# Reshaping a minibinder against a DUF1857 family protein

The starting design was a helical minibinder of 77 residues, set against a DUF1857 family protein from Gammaproteobacteria. All structures and binding outcomes here came from computation, and none was measured.

Target sequence: MLPNQLSNRRLFVLLDFQHIIQVNDLEDKSLLVVTRPQLWQGLVLRARSPEKFNDALQCHSSDTEENQFVRRITAGHTKFQELVVMTPELKIETSTVLGIGQIFAESSSLIEEPEPNSLFVRFSYRRDFNRGENDIQMAEYLKTAYVQIDRDAIAMIRMLAMSKSLNSAVN

Starting binder sequence: DLATYLGGFIFLMRALGIPEEEVEEYAKMFEENLEDDEIRRDFSILIVLYFDSEEEAKEWLKERLEKLREKVKRRAS

In silico complex, binder last:
Amino acid sequence: MLPNQLSNRRLFVLLDFQHIIQVNDLEDKSLLVVTRPQLWQGLVLRARSPEKFNDALQCHSSDTEENQFVRRITAGHTKFQELVVMTPELKIETSTVLGIGQIFAESSSLIEEPEPNSLFVRFSYRRDFNRGENDIQMAEYLKTAYVQIDRDAIAMIRMLAMSKSLNSAVN
Amino acid sequence: DLATYLGGFIFLMRALGIPEEEVEEYAKMFEENLEDDEIRRDFSILIVLYFDSEEEAKEWLKERLEKLREKVKRRAS
């Protein structure tokens, strides 16, 4: 039998989805302002140690080049191997390593700062998710789950910034 | 938003072979506890896990259904 992931987009429904989460609400004076370096360190922590954000996972990583590493994520008995490429204080991109029987999946986290300290993260996902039939409802379940997981991650990053567990340039 | 979580949870249980009478029971427990951040987070993780690895999601679902039942029992005592 041919490897099932070599013919992506022929046999699978492709999710192609993005959303934006606000990190700082500058109108709310009761909230600590997360700096861009703190947000970046939080995103890097999530990329290197996803188990700190999701207790279903274990992760081991190996650096390949500056700002690039391969991570092996284990969820119980299932293992994923992903390449992670970082553009410091701008974006993190992940993709599944091909040729080892894994589904196609890409994601990115892009920091956007339209005004000073008005920080947002744009999350993008492109992945196979075919479990038989193409269903708009199944895509909605998956999108809703990604949005919630990313909101929880941003909330965790804000919490770590408040406890000063992230590297801050000034404050 | 909450309706999507409930629909997704029901879908997940049916796809992973939970008998219908149990699906109805767990769906009620889930709906009544959606205000719990941990329950919503666990469900979101389970949905993504299902699309990553159906077999692993099945194992996790069993564990999370037991946790949900235990949490409901403690609140009822």
């Amino acid at each position: 039998m041919l490897p099932n992931q070599l013919s992506n987009r022929r046999l699978f429904v492709l999710l192609d989805f993005q959303h934006i989460i606000q990190v700082n609400d500058l109108e709310d004076k009761s909230l600590l302002v997360v700096t861009r370096p703190q947000l970046w360190q939080g995103l890097v922590l999530r990329a290197r140690s996803p188990e700190k954000f999701n207790d279903a996972l274990q992760c081991h990583s190996s650096d390949t080049e500056e700002n690039q590493f391969v991570r092996r994520i284990t969820a119980g008995h299932t293992k994923f191997q992903e390449l992670v490429v970082m553009t410091p204080e701008l974006k993190i991109e992940t993709s599944t390593v091909l040729g080892i029987g894994q589904i196609f999946a890409e994601s990115s986290s892009l920091i956007e700062e339209p005004e000073p300290n008005s920080l947002f993260v744009r999350f993008s996902y492109r992945r196979d998710f075919n479990r038989g039939e193409n269903d708009i409802q199944m895509a909605e379940y998956l999108k809703t789950a990604y949005v919630q997981i990313d909101r929880d991650a941003i909330a965790m990053i804000r919490m770590l910034a408040m406890s000063k567990s992230l590297n801050s340039a000034v404050n | 938003d909450l309706a999507t979580y409930l629909g997704g949870f029901i879908f997940l249980m049916r796809a992973l072979g939970i008998p219908e009478e149990e699906v109805e029971e767990y769906a009620k427990m889930f709906e009544e506890n959606l205000e719990d951040d941990e329950i919503r987070r666990d469900f979101s993780i389970l949905i993504v896990l299902y699309f990553d690895s159906e077999e692993e999601a099945k194992e996790w679902l069993k564990e999370r259904l037991e946790k949900l039942r235990e949490k409901v029992k403690r609140r009822a005592s």

The binder's first and third helices lay along a target helix running from Met138 to Asp152. Binder Phe51 nestled among the target's Phe129, Arg131, Met138 and Leu142, while the fourth helix reached target loops around Ala56 and Gly76. Each mutant was compared with the template, meaning the best design up to that point.

## Gly8Asn, Asp37Arg and Ser44Ala

With asparagine in place of Gly8, arginine in place of Asp37 and alanine in place of Ser44, the mutant was predicted to bind far worse. It could not be placed reliably on the target. Ser44 had rested against the target's Ala145, Gln148 and Ile149, Gly8 had grazed target Tyr141, and Asp37 had no lasting contact. No single substitution could be blamed.

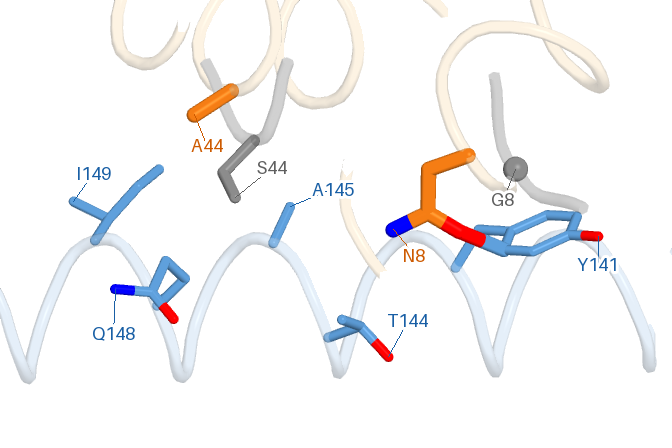
Ser44Ala and Gly8Asn near target Tyr141, Ala145, Gln148 and Ile149, with old side chains in gray, new ones in orange and target residues in blue. Here and below, any dashes link polar atoms that lie close in one sampled model; the text counts only contacts that most of the models share.

## Gly8Ser and Ser44Gln

Serine in place of Gly8 and glutamine in place of Ser44 sharply decreased predicted affinity, leaving no dependable pose. Both added bulk facing the target helix, so crowding was plausible at either site.

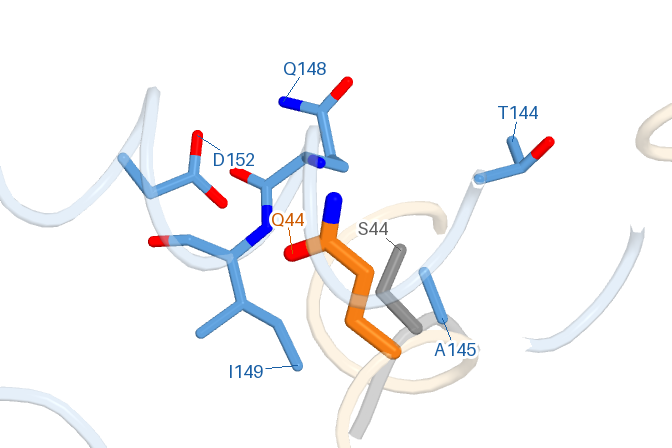
Ser44Gln laid onto the template's pose, near target Ala145, Gln148 and Ile149.

## Ile45His

Histidine in place of Ile45 was predicted to impair binding severely. The isoleucine, in the third helix, had leaned on target Asn54. The mutant's position was too uncertain to show what the more polar ring did there.

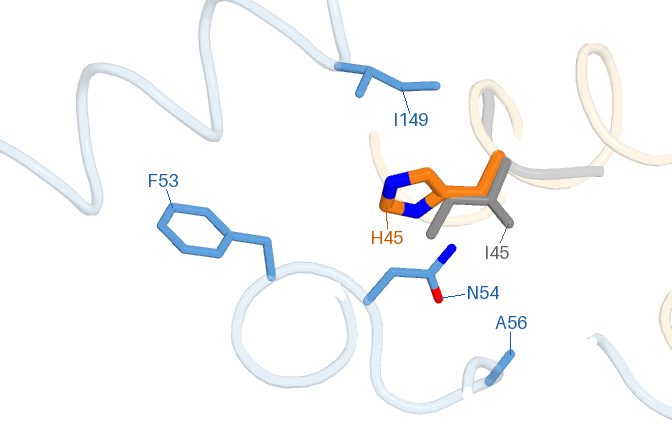
Ile45His near target Phe53, Asn54, Ala56 and Ile149.

## Asp1Met

With methionine in place of Asp1, predicted affinity fell steeply. No convincing complex emerged, although this terminal aspartate had only brushed target Thr144. The contacts did not explain the loss.

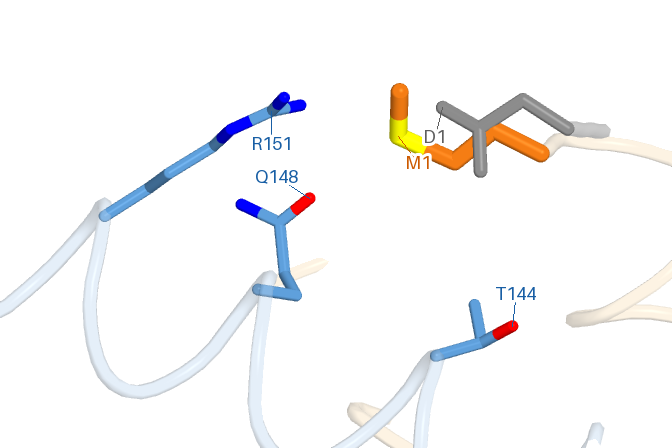
Asp1Met laid onto the template's pose, near target Thr144, Gln148 and Arg151.

## Gly8Asn and Asp37Arg

A mutant with asparagine in place of Gly8 and arginine in place of Asp37 was predicted to bind much worse. It too lacked a reliable pose, so the first mutant's loss had not required changing Ser44. Position 8 may have had little room beside target Tyr141, but it was never changed alone.

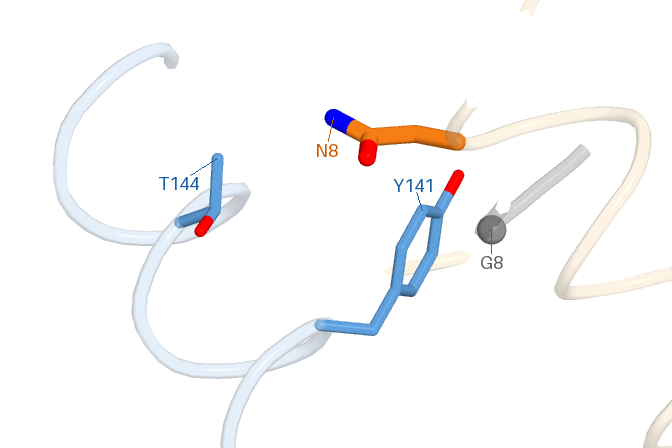
Gly8Asn near target Tyr141 and Thr144.

## Glu56Phe

Phenylalanine in place of Glu56 was predicted to improve binding. The glutamate, in the fourth helix, had touched the target's Ala75 and Gly76 and hydrogen-bonded to the backbone of His77. The ring gave up that bond but covered target Ala56 as well, and binder Ser53 gained a hydrogen bond to the backbone of Ala75. A flat, nonpolar side chain probably suited this patch of small residues. The mutant became the template.

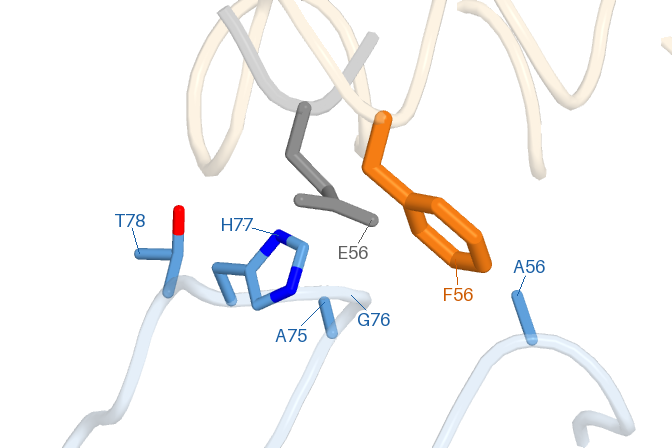
Glu56Phe near target Ala56, Ala75, Gly76 and His77.

## Val48Arg and Leu49Ile

Predicted affinity decreased greatly with arginine in place of Val48 and isoleucine in place of Leu49. The valine had sat among the target's Leu142, Tyr146 and Ile149, while the leucine had skimmed target Ala56 and Ala75. Neither replacement held a contact, and the binder shifted. A long, charged side chain at a hydrophobic site was the likelier cause. The template was unchanged.

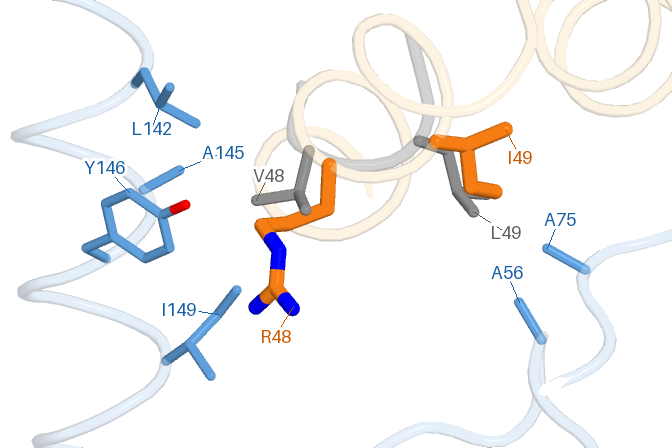
Val48Arg and Leu49Ile near target Ala56, Ala75, Leu142, Tyr146 and Ile149.

## Thr4Arg

Arginine in place of Thr4 left predicted affinity about the same. This first-helix position traded contact with the target's Tyr141 and Thr144 for a salt bridge to Glu140. The two interactions may have been of similar worth, and the threonine stayed.

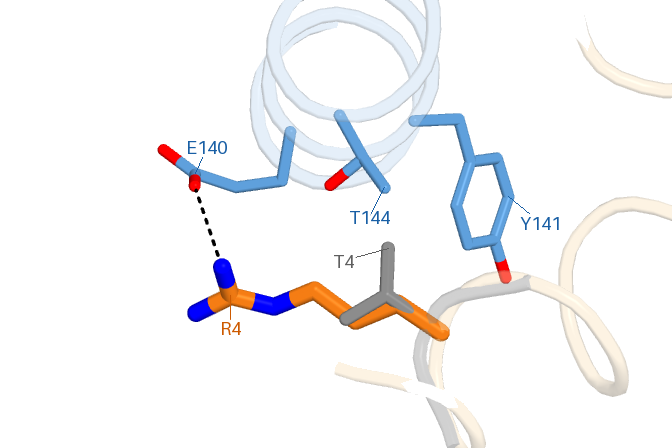
Thr4Arg near target Glu140, Tyr141 and Thr144.

## Asp52Ala, Phe56Met and Arg64Tyr

Together, alanine in place of Asp52, methionine in place of Phe56 and tyrosine in place of Arg64 were predicted to impair binding badly. Two salt bridges vanished, from binder Asp52 to target Arg127 and from binder Arg64 to target Asp55. The methionine also failed to reach target Ala56. Any of these losses could have contributed, and none of the substitutions was kept.

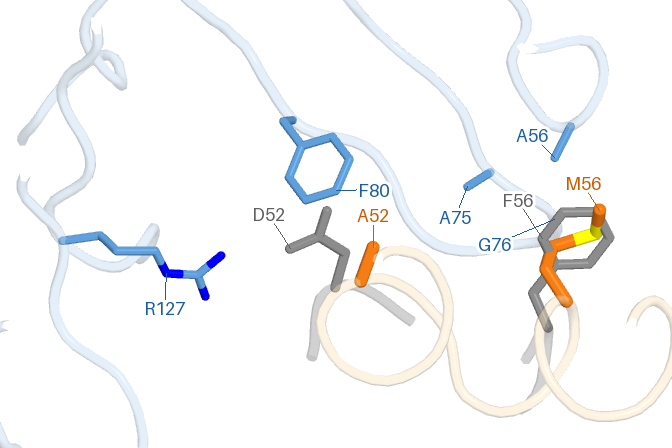
Phe56Met and Asp52Ala near target Ala56, Ala75, Gly76, Phe80 and Arg127.

## Gly7Ile and Phe56Leu

The mutant carrying isoleucine in place of Gly7 and leucine in place of Phe56 was predicted to bind far worse. Gly7's backbone had hydrogen-bonded to target Tyr141, whereas the isoleucine simply lay against it. Like methionine, leucine retained the target's Ala75 and Gly76 but missed Ala56. Either change might explain the decline.

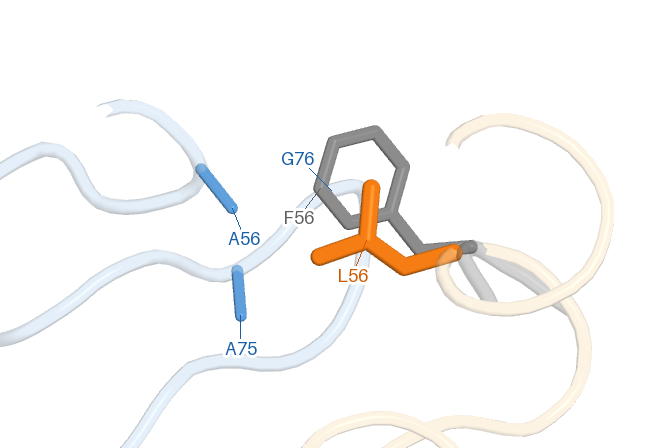
Phe56Leu near target Ala56, Ala75 and Gly76.

## Arg41Lys, Ile47Leu and Phe56Tyr

Lysine in place of Arg41, leucine in place of Ile47 and tyrosine in place of Phe56 made little difference to predicted affinity. Each kept its target partners: Asp152 for the lysine, Tyr141 and Ala145 for the leucine, and Ala56, Ala75 and Gly76 for the tyrosine. Preserving charge, hydrophobicity and the aromatic ring apparently sufficed, but the mutant did not displace the template.

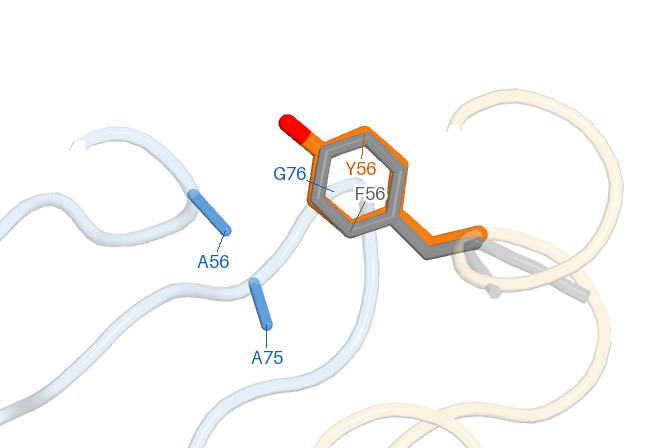
Phe56Tyr near target Ala56, Ala75 and Gly76.

## Ser44Val and Ile47Met

Valine in place of Ser44 and methionine in place of Ile47 brought a large decrease in predicted affinity. Both third-helix positions kept their neighbors on the target helix. Farther away, binder Arg64 lost its salt bridge and Ser53 its bond to target Ala75, although Phe51 gained a backbone bond to target Arg127. The new shapes may have nudged the binder, but the local contacts gave no clear explanation.

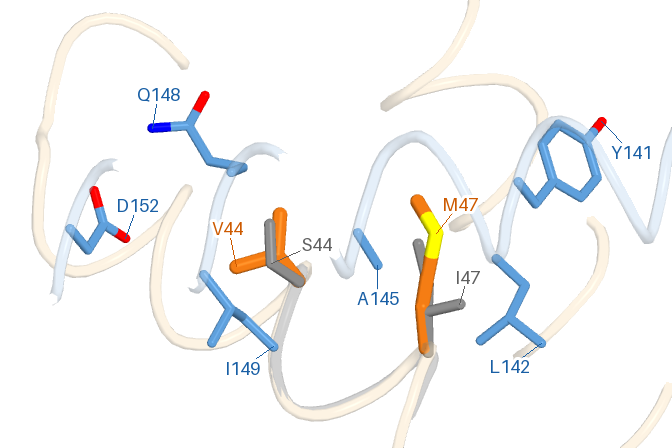
Ser44Val and Ile47Met near target Tyr141, Ala145, Gln148 and Ile149.

## Phe11Val, Leu49Glu and Tyr50Phe

With valine in place of Phe11, glutamate in place of Leu49 and phenylalanine in place of Tyr50, the binder was predicted to bind much worse. Its placement became uncertain. Phe11 had covered the target's Met138 and Tyr141, while the other two made little contact in this template. Shrinking that ring or adding a charge at position 49 could each have been costly.

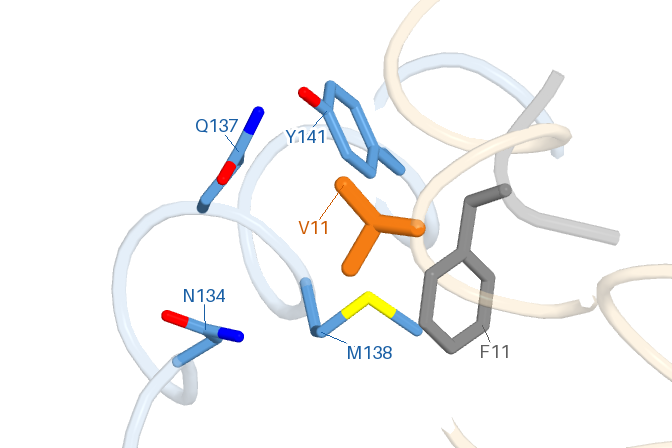
Phe11Val near target Met138 and Tyr141.

## Ile47Arg

Arginine in place of Ile47 was predicted to impair binding heavily, and no trustworthy pose remained. The isoleucine had rested on the target's Tyr141 and Ala145, a largely nonpolar surface that probably offered little to compensate for burying a charge.

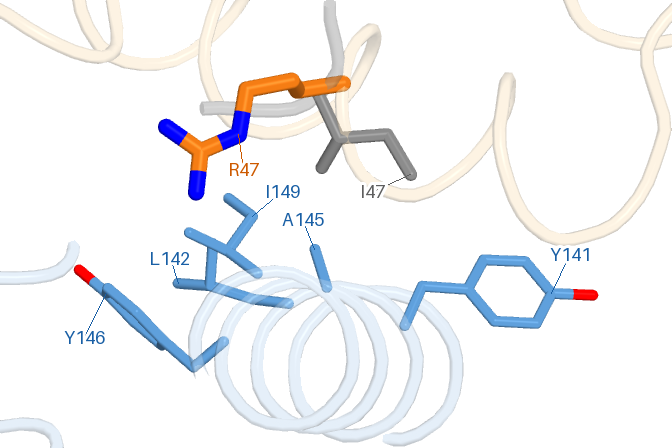
Ile47Arg near target Tyr141, Leu142 and Ala145.

## Asp1Met and Ala57Asp

Predicted affinity increased with methionine in place of Asp1 and aspartate in place of Ala57. The fourth-helix alanine had made no stable contact, but the aspartate hydrogen-bonded to target His77 through both its side chain and its backbone, and position 57 gained a backbone bond with target Thr78. Binder Ser53 let go of that region.

The methionine had no lasting target contact and, alone, had impaired predicted binding in the starting design. That pointed to the aspartate, though it was not tested separately. Both entered the template.

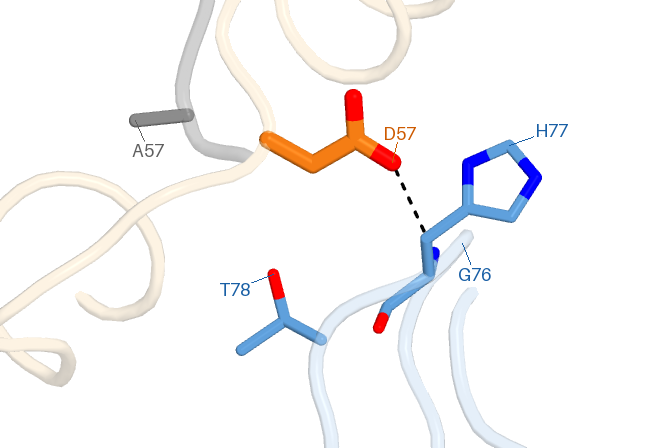
Ala57Asp near target Gly76, His77 and Thr78, with the old binder laid onto the new pose.

## Leu2Phe, Ile45His and Leu61Ile

The mutant with phenylalanine in place of Leu2, histidine in place of Ile45 and isoleucine in place of Leu61 was predicted to bind better. Where Ile45 had touched the target's Asn54 and Ala56, the histidine hydrogen-bonded to Asn54 and reached Ile149. Positions 2 and 61 had no persistent target contacts before or after. Elsewhere, binder Glu54 engaged target Thr78, while Ile47 loosened its hold.

Histidine alone had severely impaired predicted binding in the starting design, so any benefit seemed to depend on the surrounding sequence. All three substitutions were carried forward.

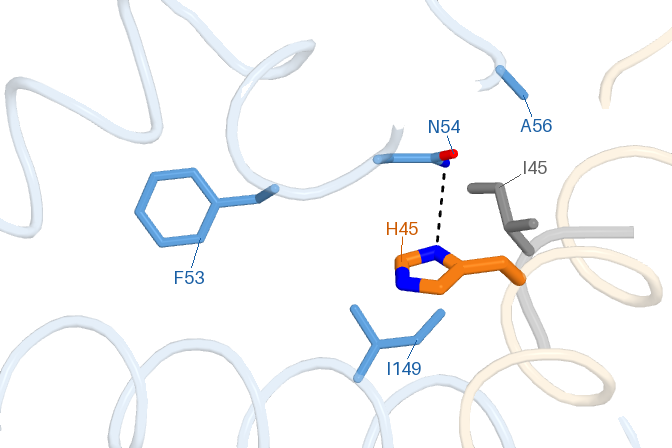
Ile45His near target Phe53, Asn54, Ala56 and Ile149.

## Ile47Lys and Leu49Met

Lysine in place of Ile47 and methionine in place of Leu49 lowered predicted affinity sharply. The methionine kept leucine's contact with target Ala56, and the lysine pressed on target Ala145, which the isoleucine now only grazed. Binder Arg40 lost its hydrogen bond to target Gln148, and Glu54 its bond to target Thr78. As with arginine, a positive charge at position 47 was the likelier problem. Neither substitution was kept.

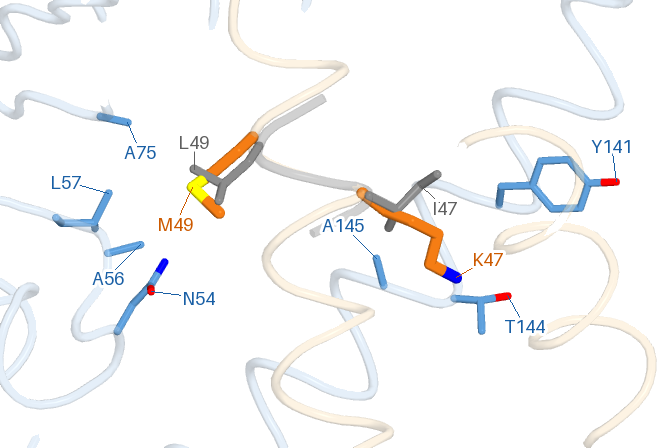
Leu49Met and Ile47Lys near target Ala56, Ala75, Tyr141 and Ala145.

## The final design

The best design overall carried Asp1Met, Leu2Phe, Ile45His, Glu56Phe, Ala57Asp and Leu61Ile. It was predicted to bind far better than the starting design, with a confidently modelled interface.

Final binder sequence: MFATYLGGFIFLMRALGIPEEEVEEYAKMFEENLEDDEIRRDFSHLIVLYFDSEEFDKEWIKERLEKLREKVKRRAS

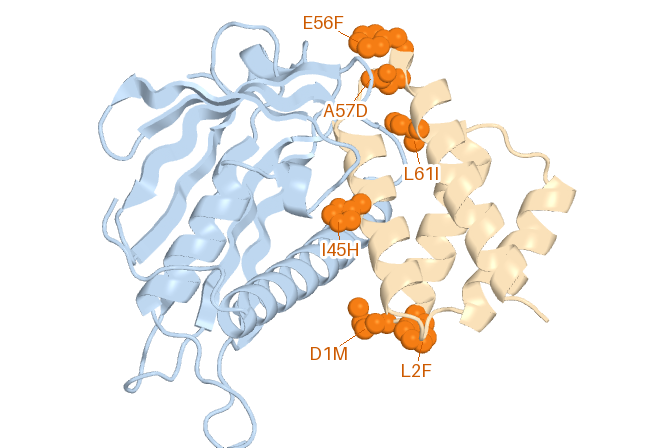
The final complex, with the target in pale blue, the binder in pale orange and side chains that differ from the start as orange spheres.

## What this target wants from a binder

Along the target helix, the predictions favored keeping the binder's hydrophobic Phe11, Val48 and Phe51 against target Met138, Tyr141, Leu142, Tyr146 and Ile149. They also favored small residues at binder positions 7, 8 and 44, although those were only changed in combinations. Around this core, the final model paired binder Asp52 with target Arg127, Arg41 with target Asp152, and Arg64 with target Asp55.

At the target's loops, the predictions favored an aromatic ring at binder position 56, which ended up against target His77 and Thr78, and a hydrogen-bonding aspartate beside it at 57. Histidine at 45 suited target Asn54 only in the later sequence context.

The changes to avoid, on these predictions, were positive charge at binder position 47 and probably 48, extra bulk close to the target helix, and loss of the surrounding salt bridges.